Designing a helical minibinder for a YdhG-like protein

How does a small bundle of helices hold a surface that mixes greasy and charged side chains? The target, a YdhG-like domain-containing protein from Pseudoxanthomonas, offers strands and loops where tryptophan and leucine lie among histidines, lysines and arginines. A binder has to cover the nonpolar parts without stranding the polar ones. Every structure and outcome here is computed, and none is measured.

Target sequence: MVARGASAAGSGDDVAAFMANCTHPLLAVIEALRVQLKALDPTVGEAIKWNAPSFHTREHFATLHLRDPSVVQLILHRGAKARADALHVDDPESLLTWLGPERATLKFVTLAELQARQLALNAVLRQWIAQV

Starting binder, 93 residues: SNREELYRLVEDKLEQLRQLLAQLRRAVEANNDEAAEILQYQIDQILEFINKLLRGEEGERVERFRRELFRLSREFERLMDEHDRKQEEREAQ

Structure prediction before any mutation:
């Protein structure tokens, strides 16, 4: 059973329940990515949104897509609140696949892949959260 | 030609995207969270597909595709926001 979303006040318990019931074959990659995202900045929190772990500062900016068992997919987005300023991200290693002007995706299959790209991923993520 | 084939495929996928967004709107209106979650995933996959088809392409027709894709992406964002708001309201009760 996949954990249901909850209010921000109960977010930690809901994520723990989700992870305890998660049957995704790439669980080690999911856990490592969660650790990396939470370590970006002290203001990063985690909750369940759209039936998956989602990460926020002021707004939610990253949400996992776990329906494909062959891949751990992360969606970067700009949250619910409309912004007037354009999003600009330096991505020299082309980690991002853009889905729209404020929405992009990344995919990981192995821990080695995630670890090899850790610094480049953090650089992209820090730029993203500064503009959320 | 290959470009005409590309354009037909992009138009087909844009129509699929519009249909998925209409379904998402109905799921959000009905508070059908399971359907909305599946549709959100499907819409992201189609957005990825269309953006990959258009990567590196240029021209007036391609710019019209990009403008439509932008418009539909904004509608997607609004529906996701509405879903989040409604779900939070139910969970707070």
């Amino acid at each position: 059973m996949v954990a249901r979303g909850a209010s921000a006040a109960g977010s930690g318990d809901d994520v723990a329940a989700f992870m305890a019931n998660c049957t995704h074959p790439l669980l080690a990659v999911i856990e490592a990515l969660r650790v990396q995202l939470k370590a970006l900045d002290p203001t990063v929190g985690e909750a369940i949104k759209w039936n998956a772990p989602s990460f926020h500062t002021r707004e939610h900016f990253a949400t996992l897509h776990l329906r494909d068992p062959s891949v751990v997919q992360l969606i970067l987005h700009r949250g619910a609140k409309a912004r007037a300023d354009a999003l600009h991200v330096d991505d020299p290693e082309s980690l991002l696949t853009w889905l729209g002007p404020e929405r992009a995706t990344l995919k990981f299959v192995t821990l080695a892949e995630l670890q090899a790209r850790q610094l480049a991923l953090n650089a992209v993520l820090r730029q993203w959260i500064a503009q959320v | 030609s290959n470009r005409e084939e590309l354009y037909r495929l992009v138009e087909d996928k844009l129509e699929q995207l519009r249909q998925l967004l209409a379904q998402l709107r109905r799921a959000v209106e009905a508070n059908n969270d399971e359907a909305a979650e599946i549709l959100q995933y499907q819409i992201d996959q189609i957005l990825e597909f269309i953006n990959k088809l258009l990567r590196g392409e240029e021209g007036e027709r391609v710019e019209r595709f990009r403008r439509e894709l932008f418009r539909l992406s904004r509608e997607f964002e609004r529906l996701m926001d509405e879903h989040d708001r409604k779900q939070e309201e139910r969970e707070a009760q």

The binder meets the target mainly with helices 2 and 3. Changes are always to the binder. Each variant is made from, and compared with, the working design, meaning the best so far.

Binder E48, on helix 2, lies against target L99 and T105 and pairs with K107, while binder E91, on helix 3, touches target A6. Could E48S+E91Y cost the binder some grip? Prediction: yes, it loosens greatly. No reliable pose emerges. Serine may be too short to replace glutamate, but either change could be responsible.

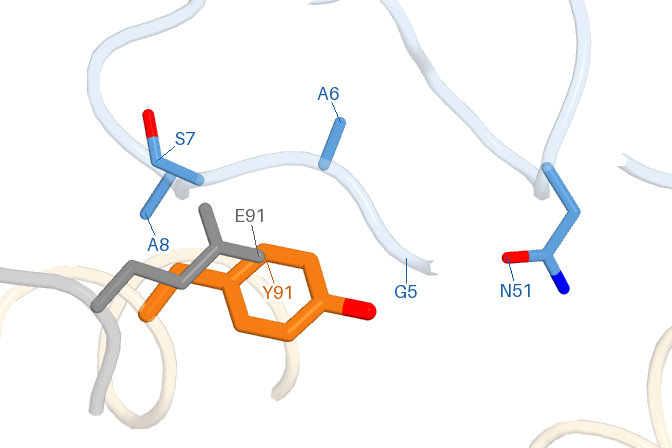
E91Y beside target G5, A6, S7, A8 and N51, with the old side chain gray, the new one orange and target residues blue. Only one of the repeated predictions is pictured each time, with dashes for its possible hydrogen bonds; the description keeps to bonds found in a majority of the models.

Binder L47, on helix 2, rests on target L99, and binder R74, on helix 3, pairs with target E102. What should L47K+R74K+E91Y do to binding? Prediction: diminish it sharply. The binder again has no convincing placement. A charge against leucine is a plausible cause, though E91Y is common to both variants.

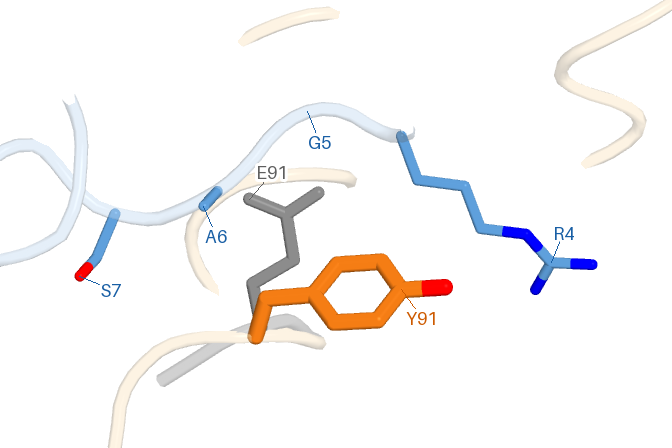
E91Y near target R4, G5, A6 and S7, with the variant laid onto the earlier pose.

Binder A36 grazes target W50, and binder D84 hydrogen-bonds to it. Can A36S+D84F out-bind the working design? Prediction: no, it falls far short. S36 has no steady contact, and F84 leans on target K49. The ring cannot supply aspartate's hydrogen bond, which probably matters.

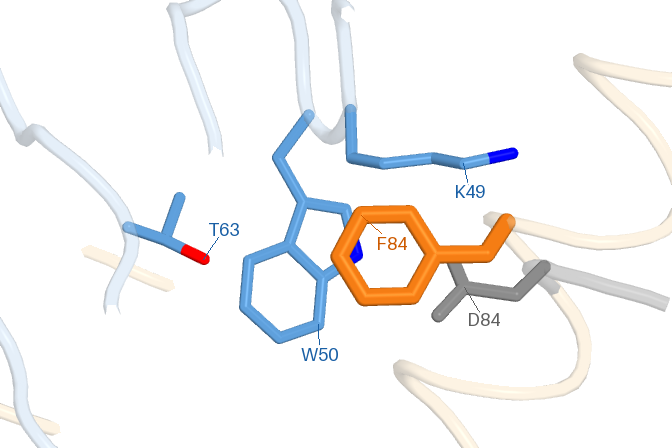
D84F with target K49, W50 and T63.

On helix 2, binder E37 touches target W50 and N51, and Y41 lies against target H65 and R67. Could E37V+Y41L weaken the hold? Prediction: yes, greatly. The pose shifts, V37 hardly reaches the target, and L41 keeps only R67. Smaller, nonpolar side chains seem a poor match for this polar patch.

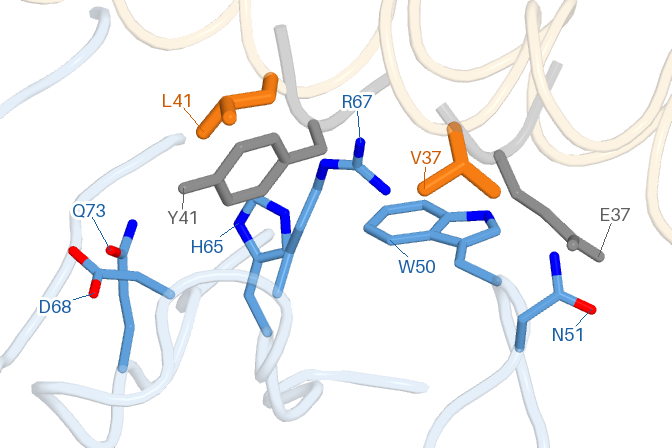
E37V+Y41L with target W50, N51, H65 and R67.

On helix 3, binder M80 contacts target W50 and R103, and H83 also meets W50. What is the expected effect of M80G+H83Y? Prediction: enhanced binding, so both changes enter the working design. Y83 stays on target W50 while G80 only brushes it. The pose shifts, bringing binder L24 onto W50 and binder E37 into bonds with target N51 and R67. Removing methionine may let the tryptophan settle among the helices, though neither change is tested alone.

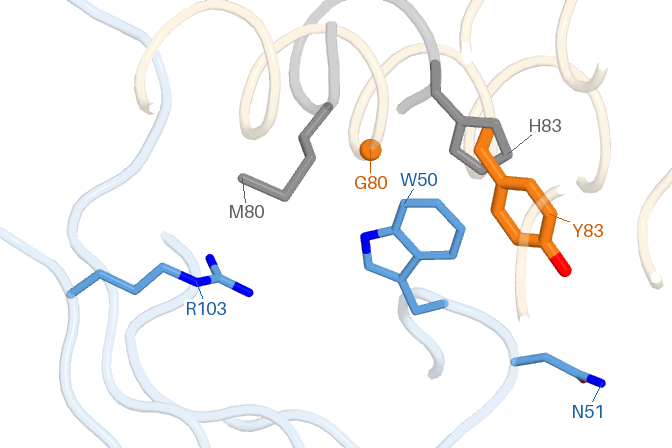
M80G+H83Y with target W50, N51 and R103.

Binder R78 touches target A80, and binder Q87 skims target N51. Can R78M+Q87I beat the working design? Prediction: no, it roughly ties and is set aside. M78 keeps the alanine contact, which apparently needs no charge, and I87 finds no steady partner.

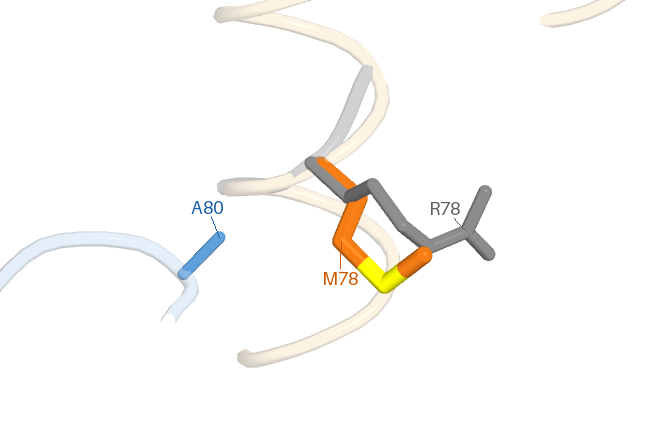
R78M beside target A80.

Binder F76 lies against target R103, and binder Y83 against target W50. Could F76D+Y83F loosen the grip? Prediction: yes, by a lot. Yet D76 forms a salt bridge with R103, and F83 covers target W50 and N51. The contacts do not explain the loss, although aspartate may be costly where a nonpolar group sat.

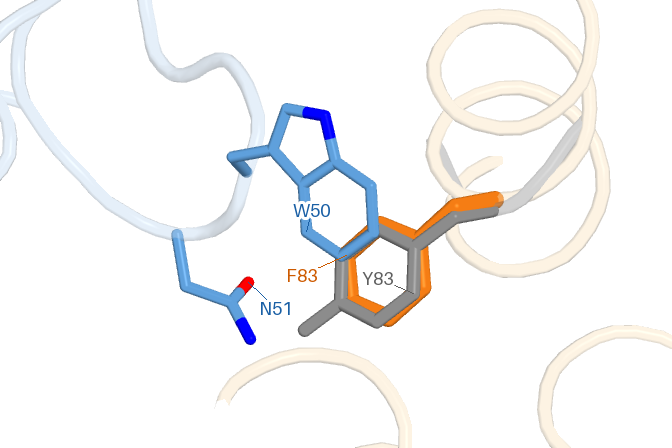
Y83F with target W50 and N51.

Binder E48 now contacts target T97 and L99, binder R74 hydrogen-bonds to the backbone of target A80 and K81, and binder Y83 rests on target W50. How should E48A+R74F+Y83L affect binding? Prediction: a steep decline. No dependable pose results. Losing the arginine's hydrogen bonds or the tyrosine's ring could each contribute.

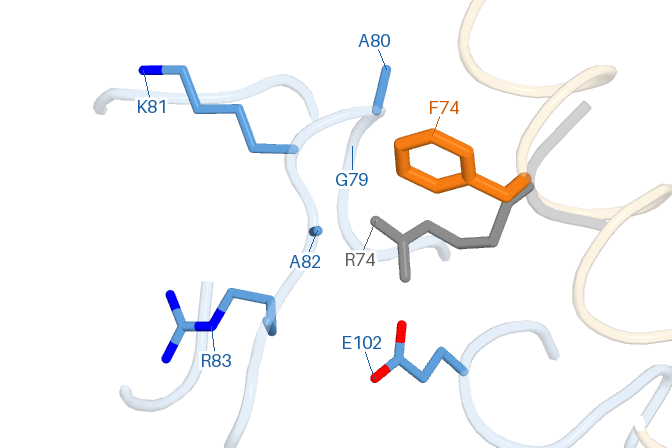
R74F by target G79 to R83 and E102.

Binder L24, on helix 1, touches target W50, binder L47 touches target L99, and binder E91 has no steady partner. Can L24V+L47P+E91D bind better? Prediction: no, it falls short. V24 draws back from W50, D91 grazes target A9, and P47 still meets L99. Proline may distort helix 2, and the nearby binder N51 does lose its packing against target L99.

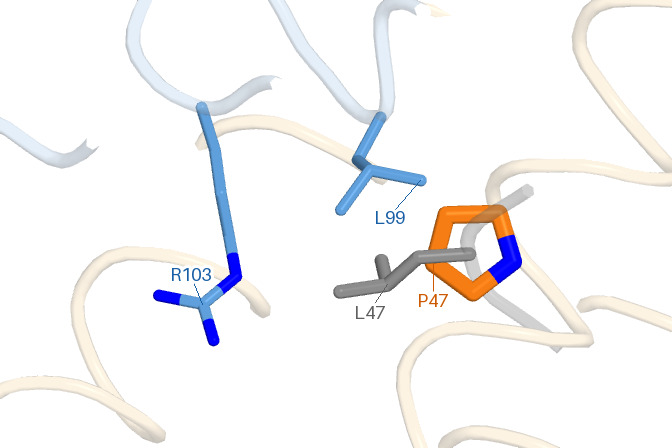
L47P with target L99 and R103.

Binder V28 makes no steady target contact, Q40 on helix 2 touches target W50, and F70 on helix 3 covers target P101 and E102. Could V28I+Q40R+F70L cost some grip? Prediction: no, it tightens, and all three are carried forward. I28 stays off the target and L70 keeps the same partners. R40 retains W50, reaches target H65 and hydrogen-bonds to the backbone of target L64. Binder Y83 also gains a hydrogen bond to target N51. Arginine's reach is the likeliest explanation, but it is not isolated.

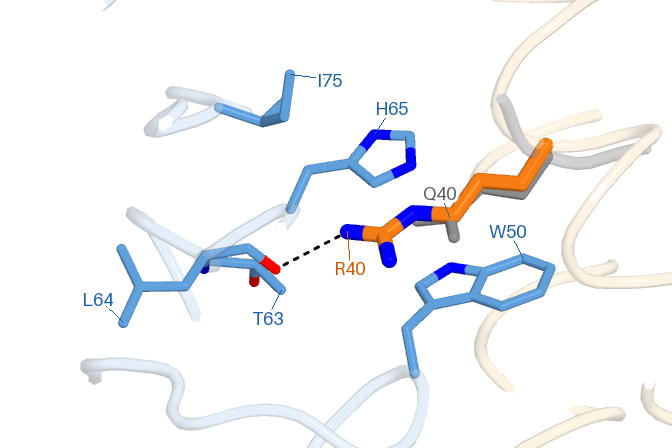
Q40R with target W50, T63, L64, H65 and I75.

Binder E37 hydrogen-bonds to target N51, and binder L47 sits on target L99. What effect is expected from E37N+L47A? Prediction: essentially none, so the working design stands. N37 gives up the bond, while A47 still meets L99. Neither that bond nor leucine's bulk seems essential.

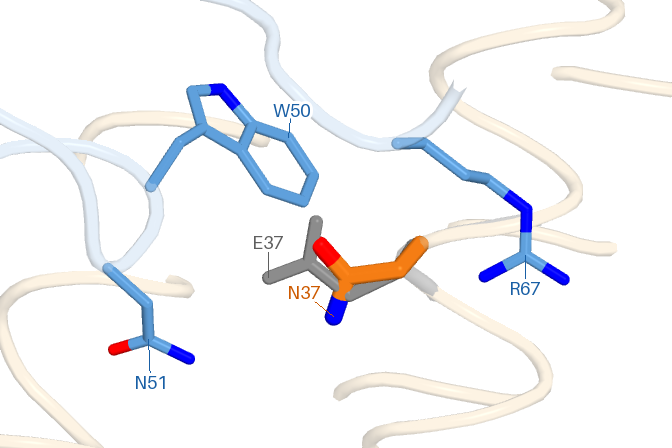
E37N with target W50, N51 and R67.

Next to binder E37, I38 lightly touches target R67. Can E37N+I38R outdo the working design? Prediction: no, it about ties and is not kept. Both new residues only skim the target. Binder Q87 gains a hydrogen bond to target N51, perhaps replacing the one E37 made.

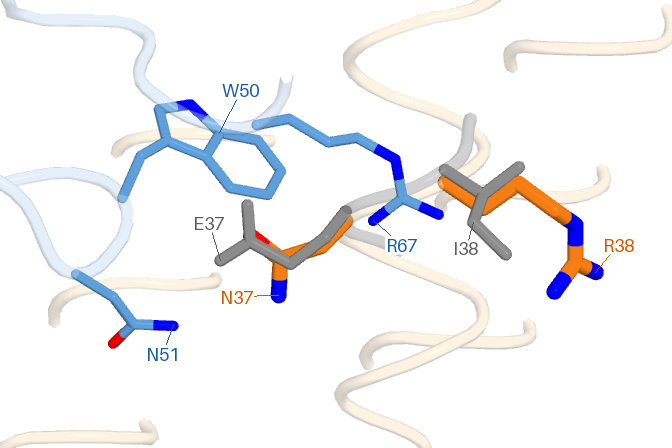
E37N+I38R with target W50, N51 and R67.

Binder L47 contacts target L99, while binder Y83 stacks against target W50 and bonds to target N51. Could L47I+Y83H weaken the hold? Prediction: yes, severely. The complex has no trustworthy pose. Histidine may be too short for tyrosine's double role, and isoleucine may also fit poorly.

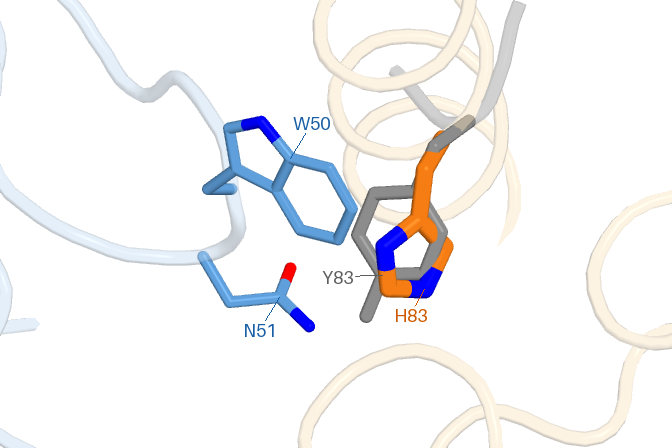
Y83H near target W50 and N51, with the variant laid onto the earlier pose.

Binder I38 grazes target R67, E48 lies on target T97 and L99, and F76 meets target R103. What should I38R+E48L+F76L do to binding? Prediction: little or nothing, and the working design stays. R38 settles against R67, while both leucines make only light contact. Position 48 apparently needs no charge, and 76 no ring.

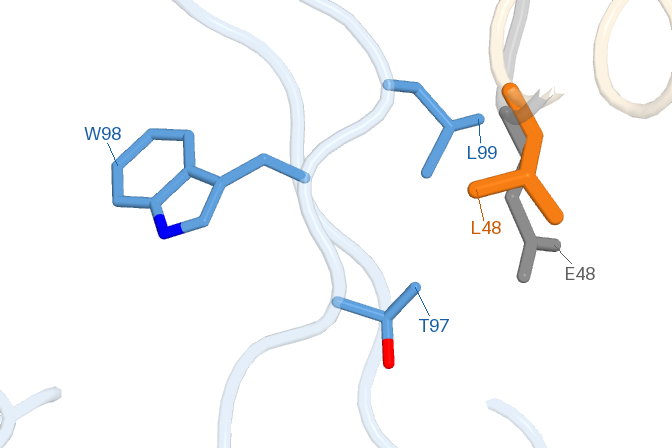
E48L with target T97, W98 and L99.

Binder L24 touches target W50, E48 touches target T97 and L99, and R78 touches target A80. Can L24V+E48Q+R78K bind more tightly? Prediction: no, it draws level and is not adopted. Q48 and K78 keep their contacts, as similar side chains might, while V24 recedes and binder Y83 loses its bond to target N51. Tolerance of L24V here makes proline the stronger suspect in the earlier loss.

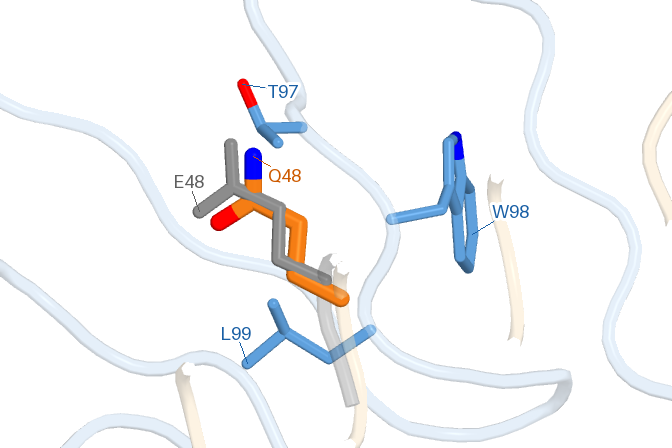
E48Q with target T97, W98 and L99.

Binder F76 rests on target R103, and binder G80 barely reaches target K49 and W50. Could F76W+G80E cost grip? Prediction: yes, a great deal. Both new side chains contact target W50 and R103, E80 making a salt bridge to the latter, while binder Y41 leaves target H65. The added bulk probably crowds the tryptophan.

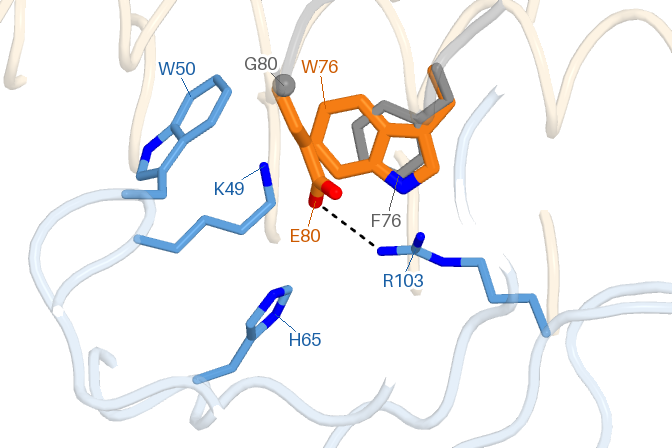
F76W+G80E with target K49, W50, H65 and R103.

Binder R40 spans target W50, L64 and H65, and L70 covers target P101 and E102. Binder E77 hydrogen-bonds to target H77 and pairs with R103. What is expected of R40Y+L70V+E77K? Prediction: much weaker binding. No credible pose is found. Lysine would face a like charge, and tyrosine may not reproduce arginine's backbone bond, but their effects cannot be separated.

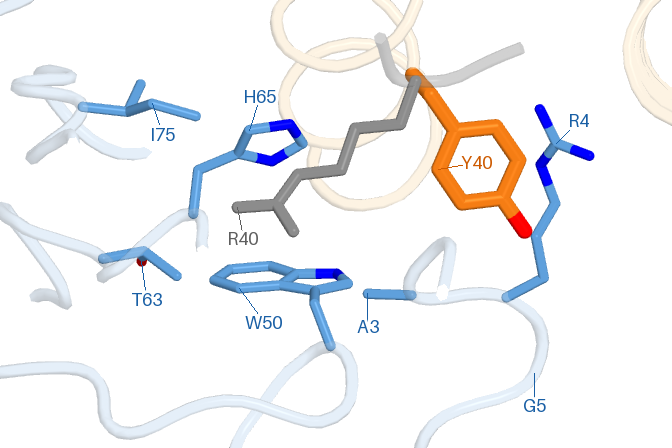
R40Y with target W50, T63, H65 and I75.

Binder A36 brushes target W50, and binder L47 lies on target L99. Can A36I+L47I out-bind the working design? Prediction: no, it falls short. I36 presses on W50, I47 barely meets L99, and binder N51 loses its hold on target W98. Crowding at the tryptophan or isoleucine's branched shape may displace helix 2.

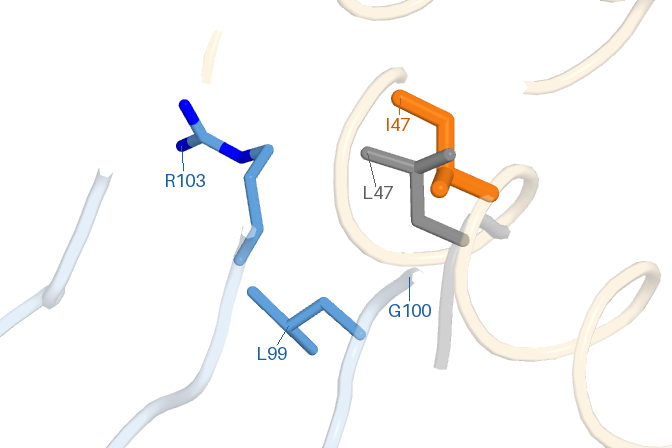
L47I with target L99, G100 and R103.

The best design carries V28I+Q40R+F70L+M80G+H83Y and is predicted to bind far better than the start, with a confidently modelled interface.

Final sequence: SNREELYRLVEDKLEQLRQLLAQLRRAIEANNDEAAEILRYQIDQILEFINKLLRGEEGERVERFRRELLRLSREFERLGDEYDRKQEEREAQ

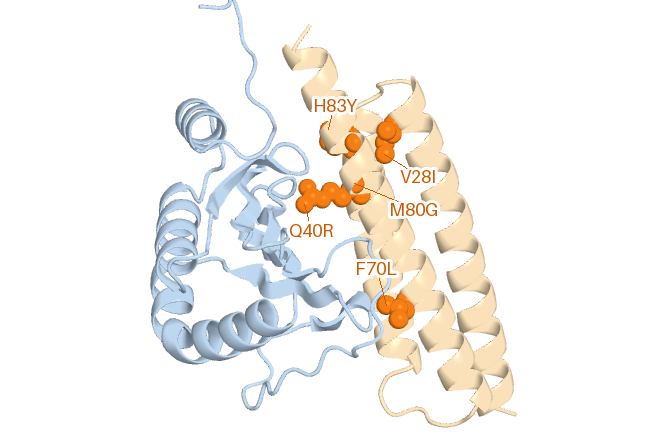
The final complex, with the target pale blue, the binder pale orange and side chains that differ from the start as orange spheres.

What does this target want? Because the changes came in groups, single-position preferences remain inferences. The predictions favor surrounding target W50 without crowding it: tyrosine at binder position 83, room at 80, and a long arginine at 40 that also reaches target H65 and the L64 backbone. Binder Y41 adds a ring against H65.

They also favor acids at binder positions 44 and 77 facing target R103, and at 81 and 84 facing target K49, with D84 bonding to the W50 backbone. Binder R74 complements target E102. Along the target strand from T97 to L99, binder N51 supplies a backbone hydrogen bond, and leucine or alanine suits binder position 47. Nonpolar side chains suit binder positions 70 and 76, while 38, 78 and 87 appear forgiving.

The predictions argue against proline, isoleucine or lysine at binder position 47, very short side chains at 48, replacing tyrosine at 83, reversing the charge at 77, and extra bulk around target W50. A new salt bridge does not by itself make a better predicted binder.